# Editing a minibinder against a Brachyspira protein

The target is a reverse transcriptase domain-containing protein from Brachyspira.

Target sequence: MPDPLEDEGIEREVEKILLLGNDDENSLNMLDNLRRAILDLNLDLSIKYTDSKGTMSYYGVMTLPALIVNDELISYGEVLDREKIVNILKEKL

Starting binder: SSEELRSLMERLFDLAEKGDDKEAENIIKEIAKRLKGVDEELAIKHLRRMFKNFKKQAKKFSKEKIEKGIKYADENFEDYLENIIEGVKEEERQ

This is the structural model for those sequences.
């Protein structure tokens, strides 16, 4: 039977890969590193890329970039290199 | 006032680091009463989610990293409040 009380039955979709970022160099570098890591793993997943204030509030983030995987905040306020992202995605996905 | 909201938020951060859910609920309700332009019950809901996430962060990240985030929120408090208000409005839209 479907789960009775989980968020999956409510309004907000859980993104597999969500990157909080803006037009700053750090955010764009993180986006590029993340895109490359996804390609390294041959993952068929898109990145939700946003600087939405409500989304930042929801995850408790004020500093960008910030990476969320399966509703778990992975990092914030730093740029992760490609290899580290690959290892994180292997573990969390 | 903004000053009161700042003090309440600082208290909430401290409670999240300590994992004190009972007192956090009281503080969440006090913050929700003071947020203008949003439904109070939805504000409570959003703040509870924020508190839960901050507790997870406090267990996951170093104390230095957490303190940097709190300092940034304090230095940009009006923006931080606007982020909270927008989060509550997203709850309204279901």
């Amino acid at each position: 039977m479907p789960d009775p009380l989980e968020d999956e039955g409510i309004e907000r979709e859980v993104e597999k890969i969500l990157l909080l970022g803006n037009d700053d160099e750090n955010s764009l570098n993180m986006l590029d590193n993340l895109r490359r890591a996804i390609l390294d793993l041959n993952l068929d997943l898109s990145i939700k890329y946003t600087d939405s204030k409500g989304t930042m509030s929801y995850y408790g983030v004020m500093t960008l970039p910030a990476l969320i995987v399966n509703d778990e905040l992975i990092s914030y306020g730093e740029v992760l290199d490609r290899e580290k992202i690959v290892n994180i995605l292997k573990e969390k996905l | 006032s903004s000053e009161e909201l700042r003090s309440l938020m600082e208290r909430l951060f401290d409670l999240a680091e300590k994992g004190d859910d009972k007192e956090a609920e009281n503080i969440i309700k006090e913050i929700a009463k003071r947020l203008k332009g949003v439904d109070e019950e939805l504000a409570i809901k959003h703040l509870r989610r924020m508190f839960k996430n901050f507790k997870k962060q406090a267990k996951k990240f170093s104390k230095e990293k957490i303190e940097k985030g709190i300092k940034y929120a304090d230095e940009n408090f009006e923006d931080y409040l606007e982020n909270i208000i927008e989060g509550v409005k997203e709850e309204e839209r279901q």

Nothing here is measured in a lab: all structures and binding effects are computed predictions.

## Arginine in place of Lys68, aspartate of Glu86, leucine of Glu90, histidine of Gln94

The binder's Glu86 touches target Lys53, while its Glu90 hydrogen-bonds to target Ser52 and touches target Gly54. The other two positions make no lasting contact.

Carrying these edits, the binder forms a predicted interaction that roughly matches that of the starting design, which stays the running best. Leu90 keeps only the glycine contact, and Asp86 adds a hydrogen bond to that glycine's backbone, perhaps compensating.

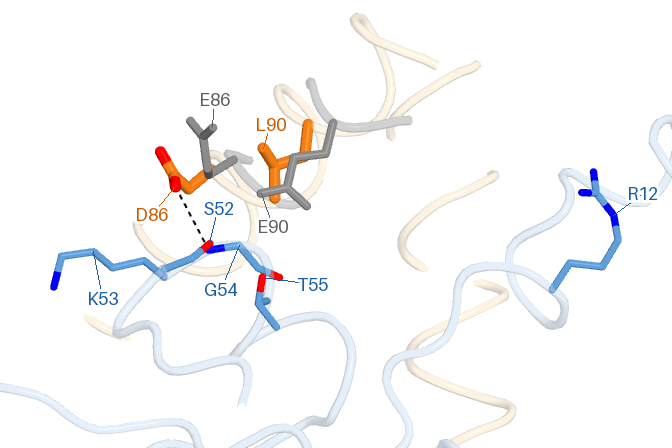
Leu90 and Asp86 near target Ser52, Lys53 and Gly54, with old side chains gray, new ones orange and target residues blue. In every panel, a dashed line is a polar contact in that particular model; only those that persist from model to model count as bonds in the text.

## Valine in place of Lys60, histidine of Glu90

Binder Lys60 salt-bridges to target Glu72 and hydrogen-bonds to target Leu73's backbone; Glu90 bonds to target Ser52.

So, this candidate versus the running best: predicted binding is weaker. Neither replacement holds a contact. Valine is probably too short and nonpolar to stand in for lysine, though histidine may contribute.

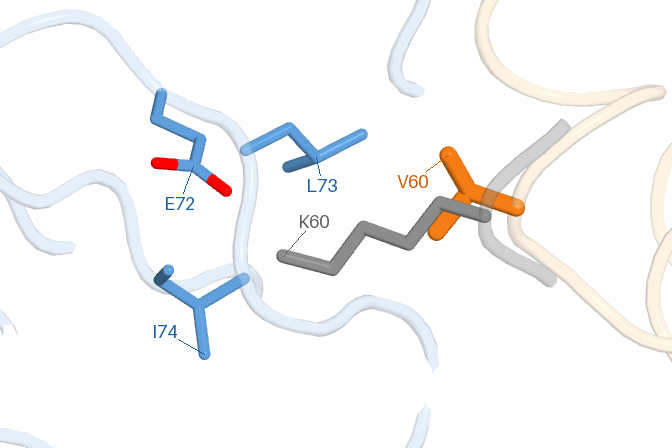
Valine in place of Lys60, with target Glu72, Leu73 and Ile74.

## Isoleucine in place of Glu90, threonine of Arg93

Binder Glu90 meets target Ser52 and Gly54; Arg93 has no steady partner.

In the model, this candidate seems to bind about as strongly as the running best, which stands. Ile90 keeps only the glycine contact, suggesting the serine bond is dispensable.

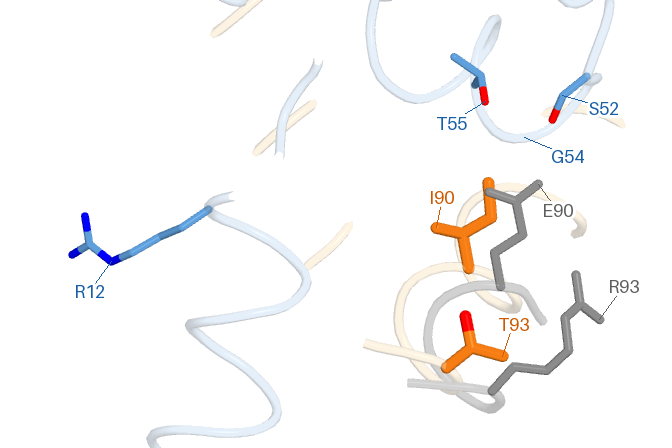
Ile90 and Thr93, with target Arg12, Ser52 and Gly54.

## Threonine in place of Asp21, lysine of Gln57

Binder Asp21, in helix 2, has no partner. Gln57, in helix 3, bonds to target Tyr59's backbone and touches target Leu73.

The predicted change in binding is an increase, and both edits carry forward. Thr21 touches target Leu5 and hydrogen-bonds to target Glu6. Lys57 bonds to target Gly60's backbone and lies against target Leu73 and Tyr76. Either the new foothold or lysine's longer reach could explain the gain.

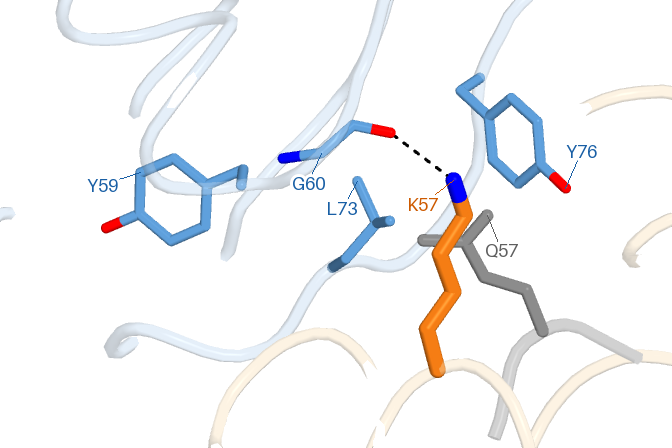
Lysine in place of Gln57, with target Gly60, Leu73 and Tyr76.

## Glutamine in place of Glu82, tryptophan of Glu86

Both helix 5 glutamates meet target Lys53, Glu82 through a salt bridge.

These edits are predicted to strongly disfavor complex formation. Trp86 still touches the lysine, but Gln82 lets go. Removing two negative charges beside a positive one is the likely cost.

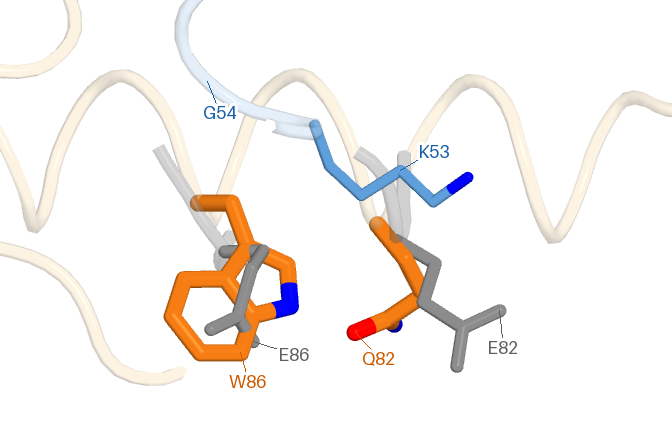
Gln82 and Trp86, with target Lys53 and Gly54.

## Threonine in place of Arg48, glutamine of Asn83

Binder Arg48 rests against target Pro4 and Leu5, and Asn83 against target Lys53.

Checked in silico, this looks like a large downgrade. Gln83 adds contact with target Ser57, but Thr48 disengages and helix 2 loses target Leu5. The hold on the target's N-terminal stretch appears to loosen.

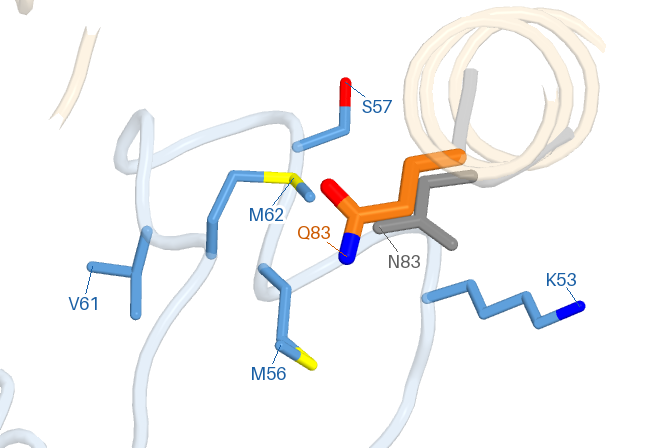
Glutamine in place of Asn83, with target Lys53 and Ser57.

## Valine in place of His46, tyrosine of Arg48 and Lys56, serine of Ile84

Binder His46 hydrogen-bonds to target Ser57, and Arg48 touches target Pro4 and Leu5. The others only graze the target.

With these edits, the modelled interaction is far weaker than the running best's. Both tyrosines find partners, but Val46 has none and the binder shifts. Valine's inability to replace histidine's hydrogen bond may contribute.

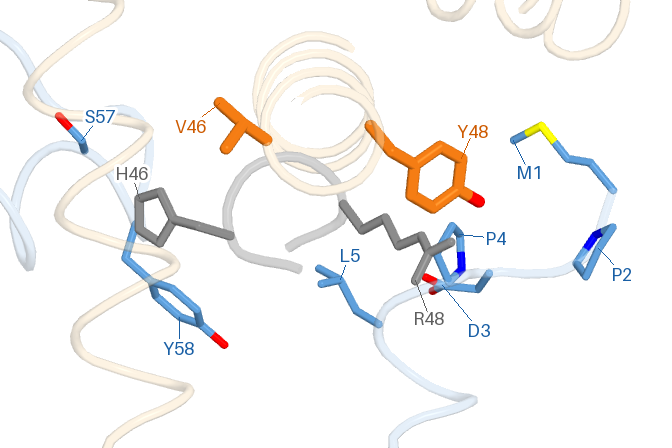
Tyr48 and Val46, with target Met1 through Leu5, Ser57 and Tyr58.

## Serine in place of Leu15 and Gly69

Neither binder residue holds a target contact.

Against the running best, this candidate is predicted to bind tighter, and both serines stay. Ser69, in helix 4, hydrogen-bonds to target Tyr76. Its small hydroxyl plausibly supplies what glycine cannot, although Ser15 could help indirectly.

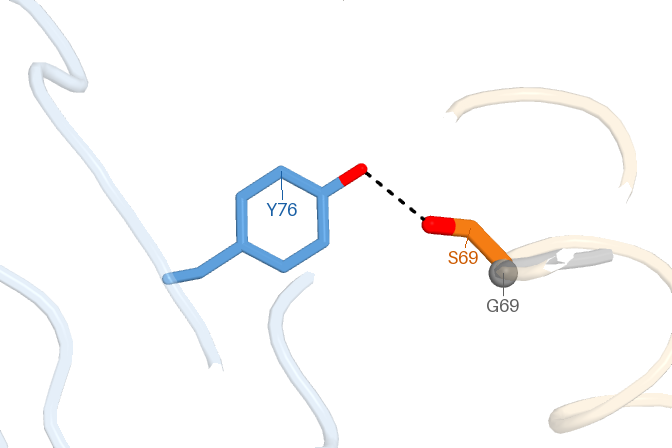
Serine in place of Gly69, with target Tyr76.

## Tryptophan in place of Arg49, phenylalanine of Lys65

Binder Arg49 salt-bridges to target Glu8. Lys65 pairs with target Glu78 and bonds to target Tyr76's backbone.

It seems from the prediction that this candidate binds much less strongly. Trp49 touches target Arg12 and Tyr58, Phe65 disengages, and binder Phe61 loses target Leu73 through Ser75. The rings probably cannot repay the lost salt bridges.

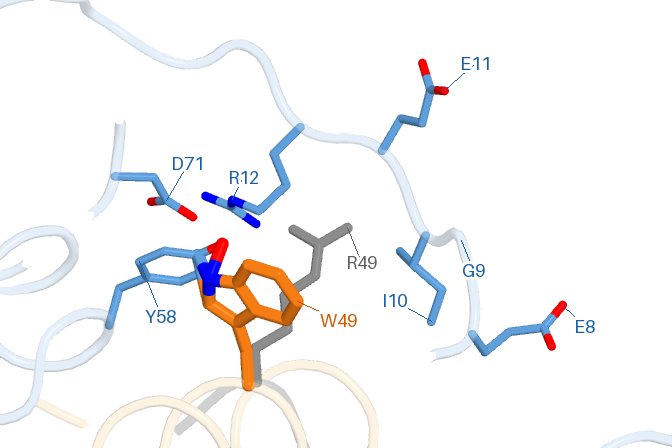
Tryptophan in place of Arg49, with target Glu8, Arg12 and Tyr58.

## Isoleucine in place of Glu10 and Tyr80, glutamine of Leu42, alanine of Lys55

Among these binder residues, only Tyr80 makes contact, with target Met62.

Computed binding increases, making this the running best. Ile80 keeps the methionine contact, and Gln42 brushes target Ile10. Elsewhere, binder Phe13 reaches target Met62, and binder Lys45 forms a backbone-to-backbone hydrogen bond with target Ile10. A better overall fit seems likely, with no single edit isolated.

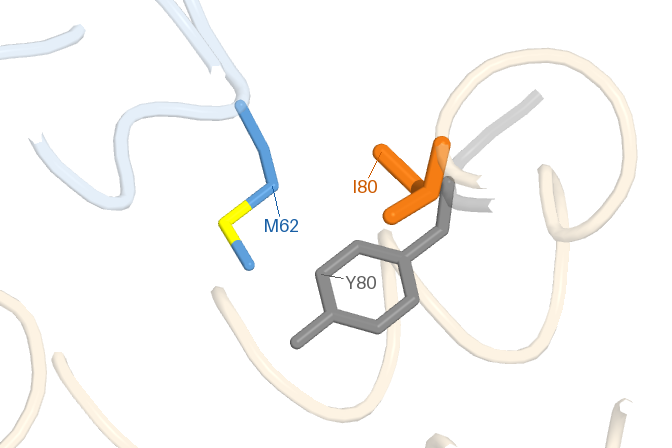
Isoleucine in place of Tyr80, with target Met62.

## Lysine in place of Arg48, tyrosine of Phe54, arginine of Glu82 and Glu86

Binder Arg48 now salt-bridges to target Glu8, Phe54 touches target Gly60 and Met62, and both glutamates meet target Lys53.

The model suggests these edits strongly disfavor the complex. Lys48 and Arg82 lose contact, and Tyr54 keeps only the methionine. The arginines may repel the target's lysine.

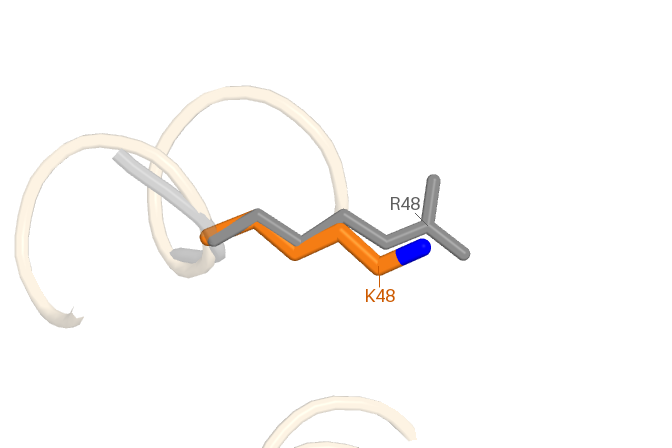
Lysine in place of Arg48, with the old binder overlaid on the new pose and no target residue close enough to draw.

## Aspartate in place of Arg48, threonine of Asn83

Binder Arg48 engages target Leu5 and Glu8; Asn83 touches target Lys53.

In silico, this looks like a major downgrade. Thr83 adds target Ser57, but Asp48 finds no partner. A short acid probably suits the target's acidic stretch poorly.

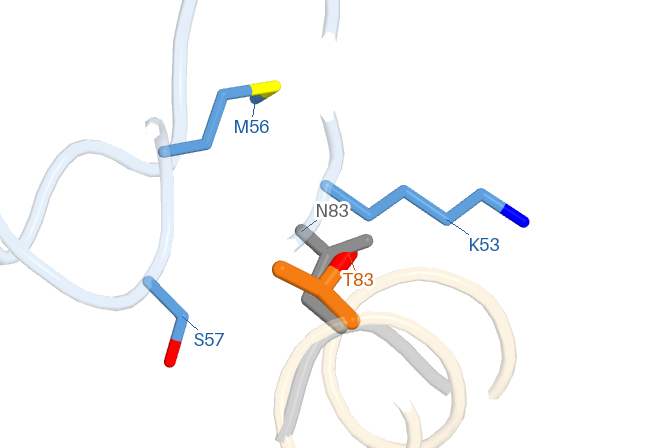
Threonine in place of Asn83 near target Lys53 and Ser57, with the old binder overlaid on the new pose.

## Tyrosine in place of Thr21, arginine of Asn53

Binder Thr21 touches target Asp3 and Leu5; Asn53 bonds to target Tyr58's backbone.

Carrying this pair, the binder forms a weaker predicted interaction. Tyr21 meets target Pro4 and Leu5, and Arg53 salt-bridges to target Asp71. However, binder Lys45 and Arg49 lose bonds to target Ile10 and Glu11, perhaps because the bulkier residues disturb the fit.

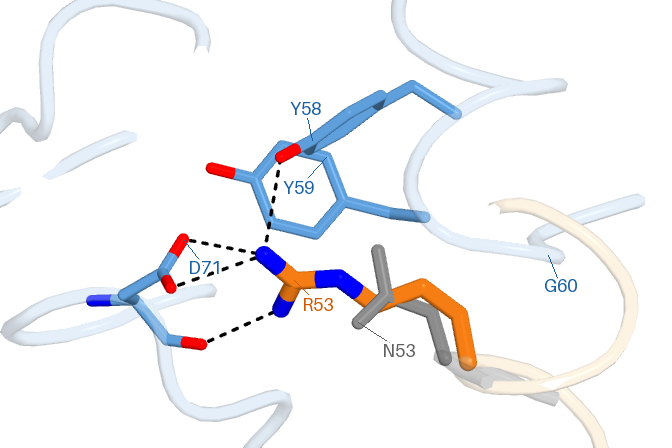
Arginine in place of Asn53, with target Tyr58, Tyr59 and Asp71.

## Leucine in place of Phe13, alanine of Gly87

Binder Phe13 touches target Met62, and Gly87's backbone hydrogen-bonds to target Arg12.

So, versus the running best: far weaker modelled binding. Leu13 keeps its contact, but Ala87 merely grazes target Gly54 and Ser57, and target Arg12 loses its bonds to binder positions 87 and 90. Even a methyl group may crowd this spot.

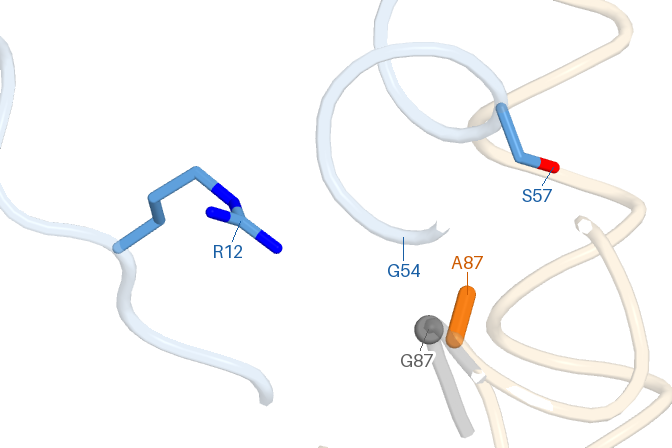
Alanine in place of Gly87, with target Arg12, Gly54 and Ser57.

## Valine in place of Thr21, asparagine of Glu25, tyrosine of His46, arginine of Glu91

Binder Thr21 and, faintly, Glu25 touch target Leu5. His46 bonds to target Ser57, and Glu91 salt-bridges to target Arg12.

This candidate seems, by prediction, to bind far less strongly. Tyr46 bonds to target Ser57 and Gly54, but the other replacements disengage. Reversing the charge facing target Arg12 is one plausible cause.

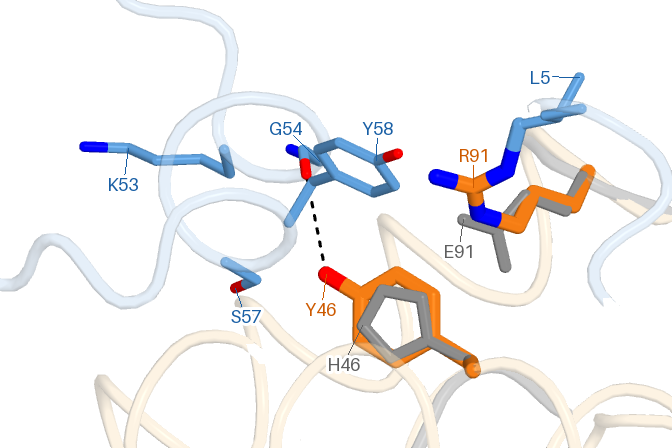
Tyr46 and Arg91 with target Gly54, Ser57 and Tyr58, the old binder overlaid on the new pose.

## Isoleucine in place of Glu25, tyrosine of Lys52, lysine of Ala73, asparagine of Glu86

Binder Lys52 hydrogen-bonds to the backbone of target Leu5 and Glu6, and Glu86 touches target Lys53. The others make glancing contacts.

The expected change in binding is a large decrease. Ile25 reaches target Pro4, but Tyr52 loses the backbone bonds and Asn86 only skims the target. Those lost polar attractions may outweigh the added packing.

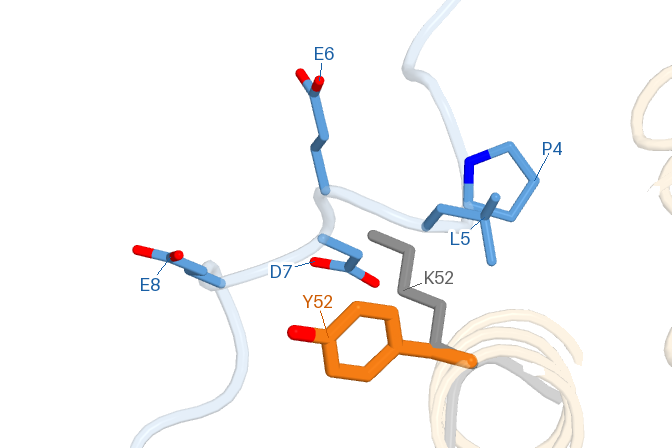
Tyrosine in place of Lys52, with target Pro4 through Glu8.

## Tyrosine in place of Lys45, methionine of Glu91

Both binder residues touch target Ile10, and Glu91 pairs with target Arg12.

As modelled, these edits likely disfavor complex formation. Neither replacement keeps contact. Neutral methionine cannot form the salt bridge, a probable cost; the contacts don't explain why tyrosine loses a backbone bond.

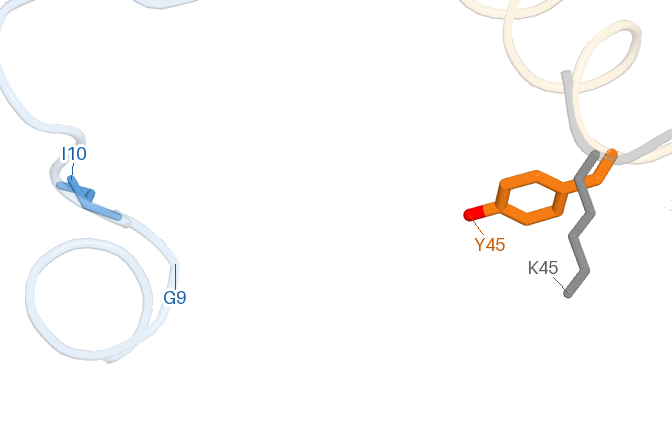
Tyrosine in place of Lys45, with target Gly9 and Ile10.

## What the target wants

The overall best carries Ile10, Ser15, Thr21, Gln42, Ala55, Lys57, Ser69 and Ile80, and is predicted to bind far better than the start.

Final binder: SSEELRSLMIRLFDSAEKGDTKEAENIIKEIAKRLKGVDEEQAIKHLRRMFKNFAKKAKKFSKEKIEKSIKYADENFEDILENIIEGVKEEERQ

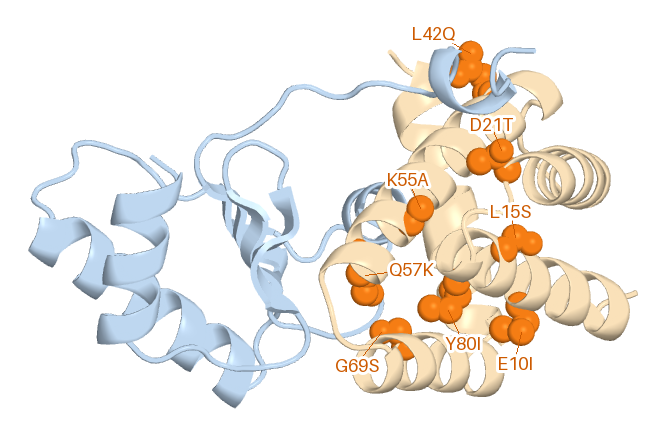
The final complex, target pale blue and binder pale orange, with changed side chains as orange spheres.

The predictions favor long, positive binder side chains facing the target's acids: Arg48 for target Glu8, Arg49 for target Glu11, Lys60 for target Glu72 and Lys65 for target Glu78. Binder Lys52, Asn53 and Lys57 bond to the target's backbone, while binder His46 and Ser69 offer polar partners to target Ser57 and Tyr76.

On helix 5 they favor acids, with Glu82 and Glu86 beside target Lys53 and Glu91 beside target Arg12, plus tiny Gly87. For nonpolar contact, binder Phe13, Phe54, Tyr72 and Ile80 gather around target Met62, and Phe61 covers target Leu73 through Tyr76.

Because edits come in groups, individual lessons remain inferences. Still, the predictions argue against removing or reversing those charges, replacing Arg48 even with lysine, enlarging Gly87, or gaining contacts at the expense of the target's loop from Ile10 to Arg12.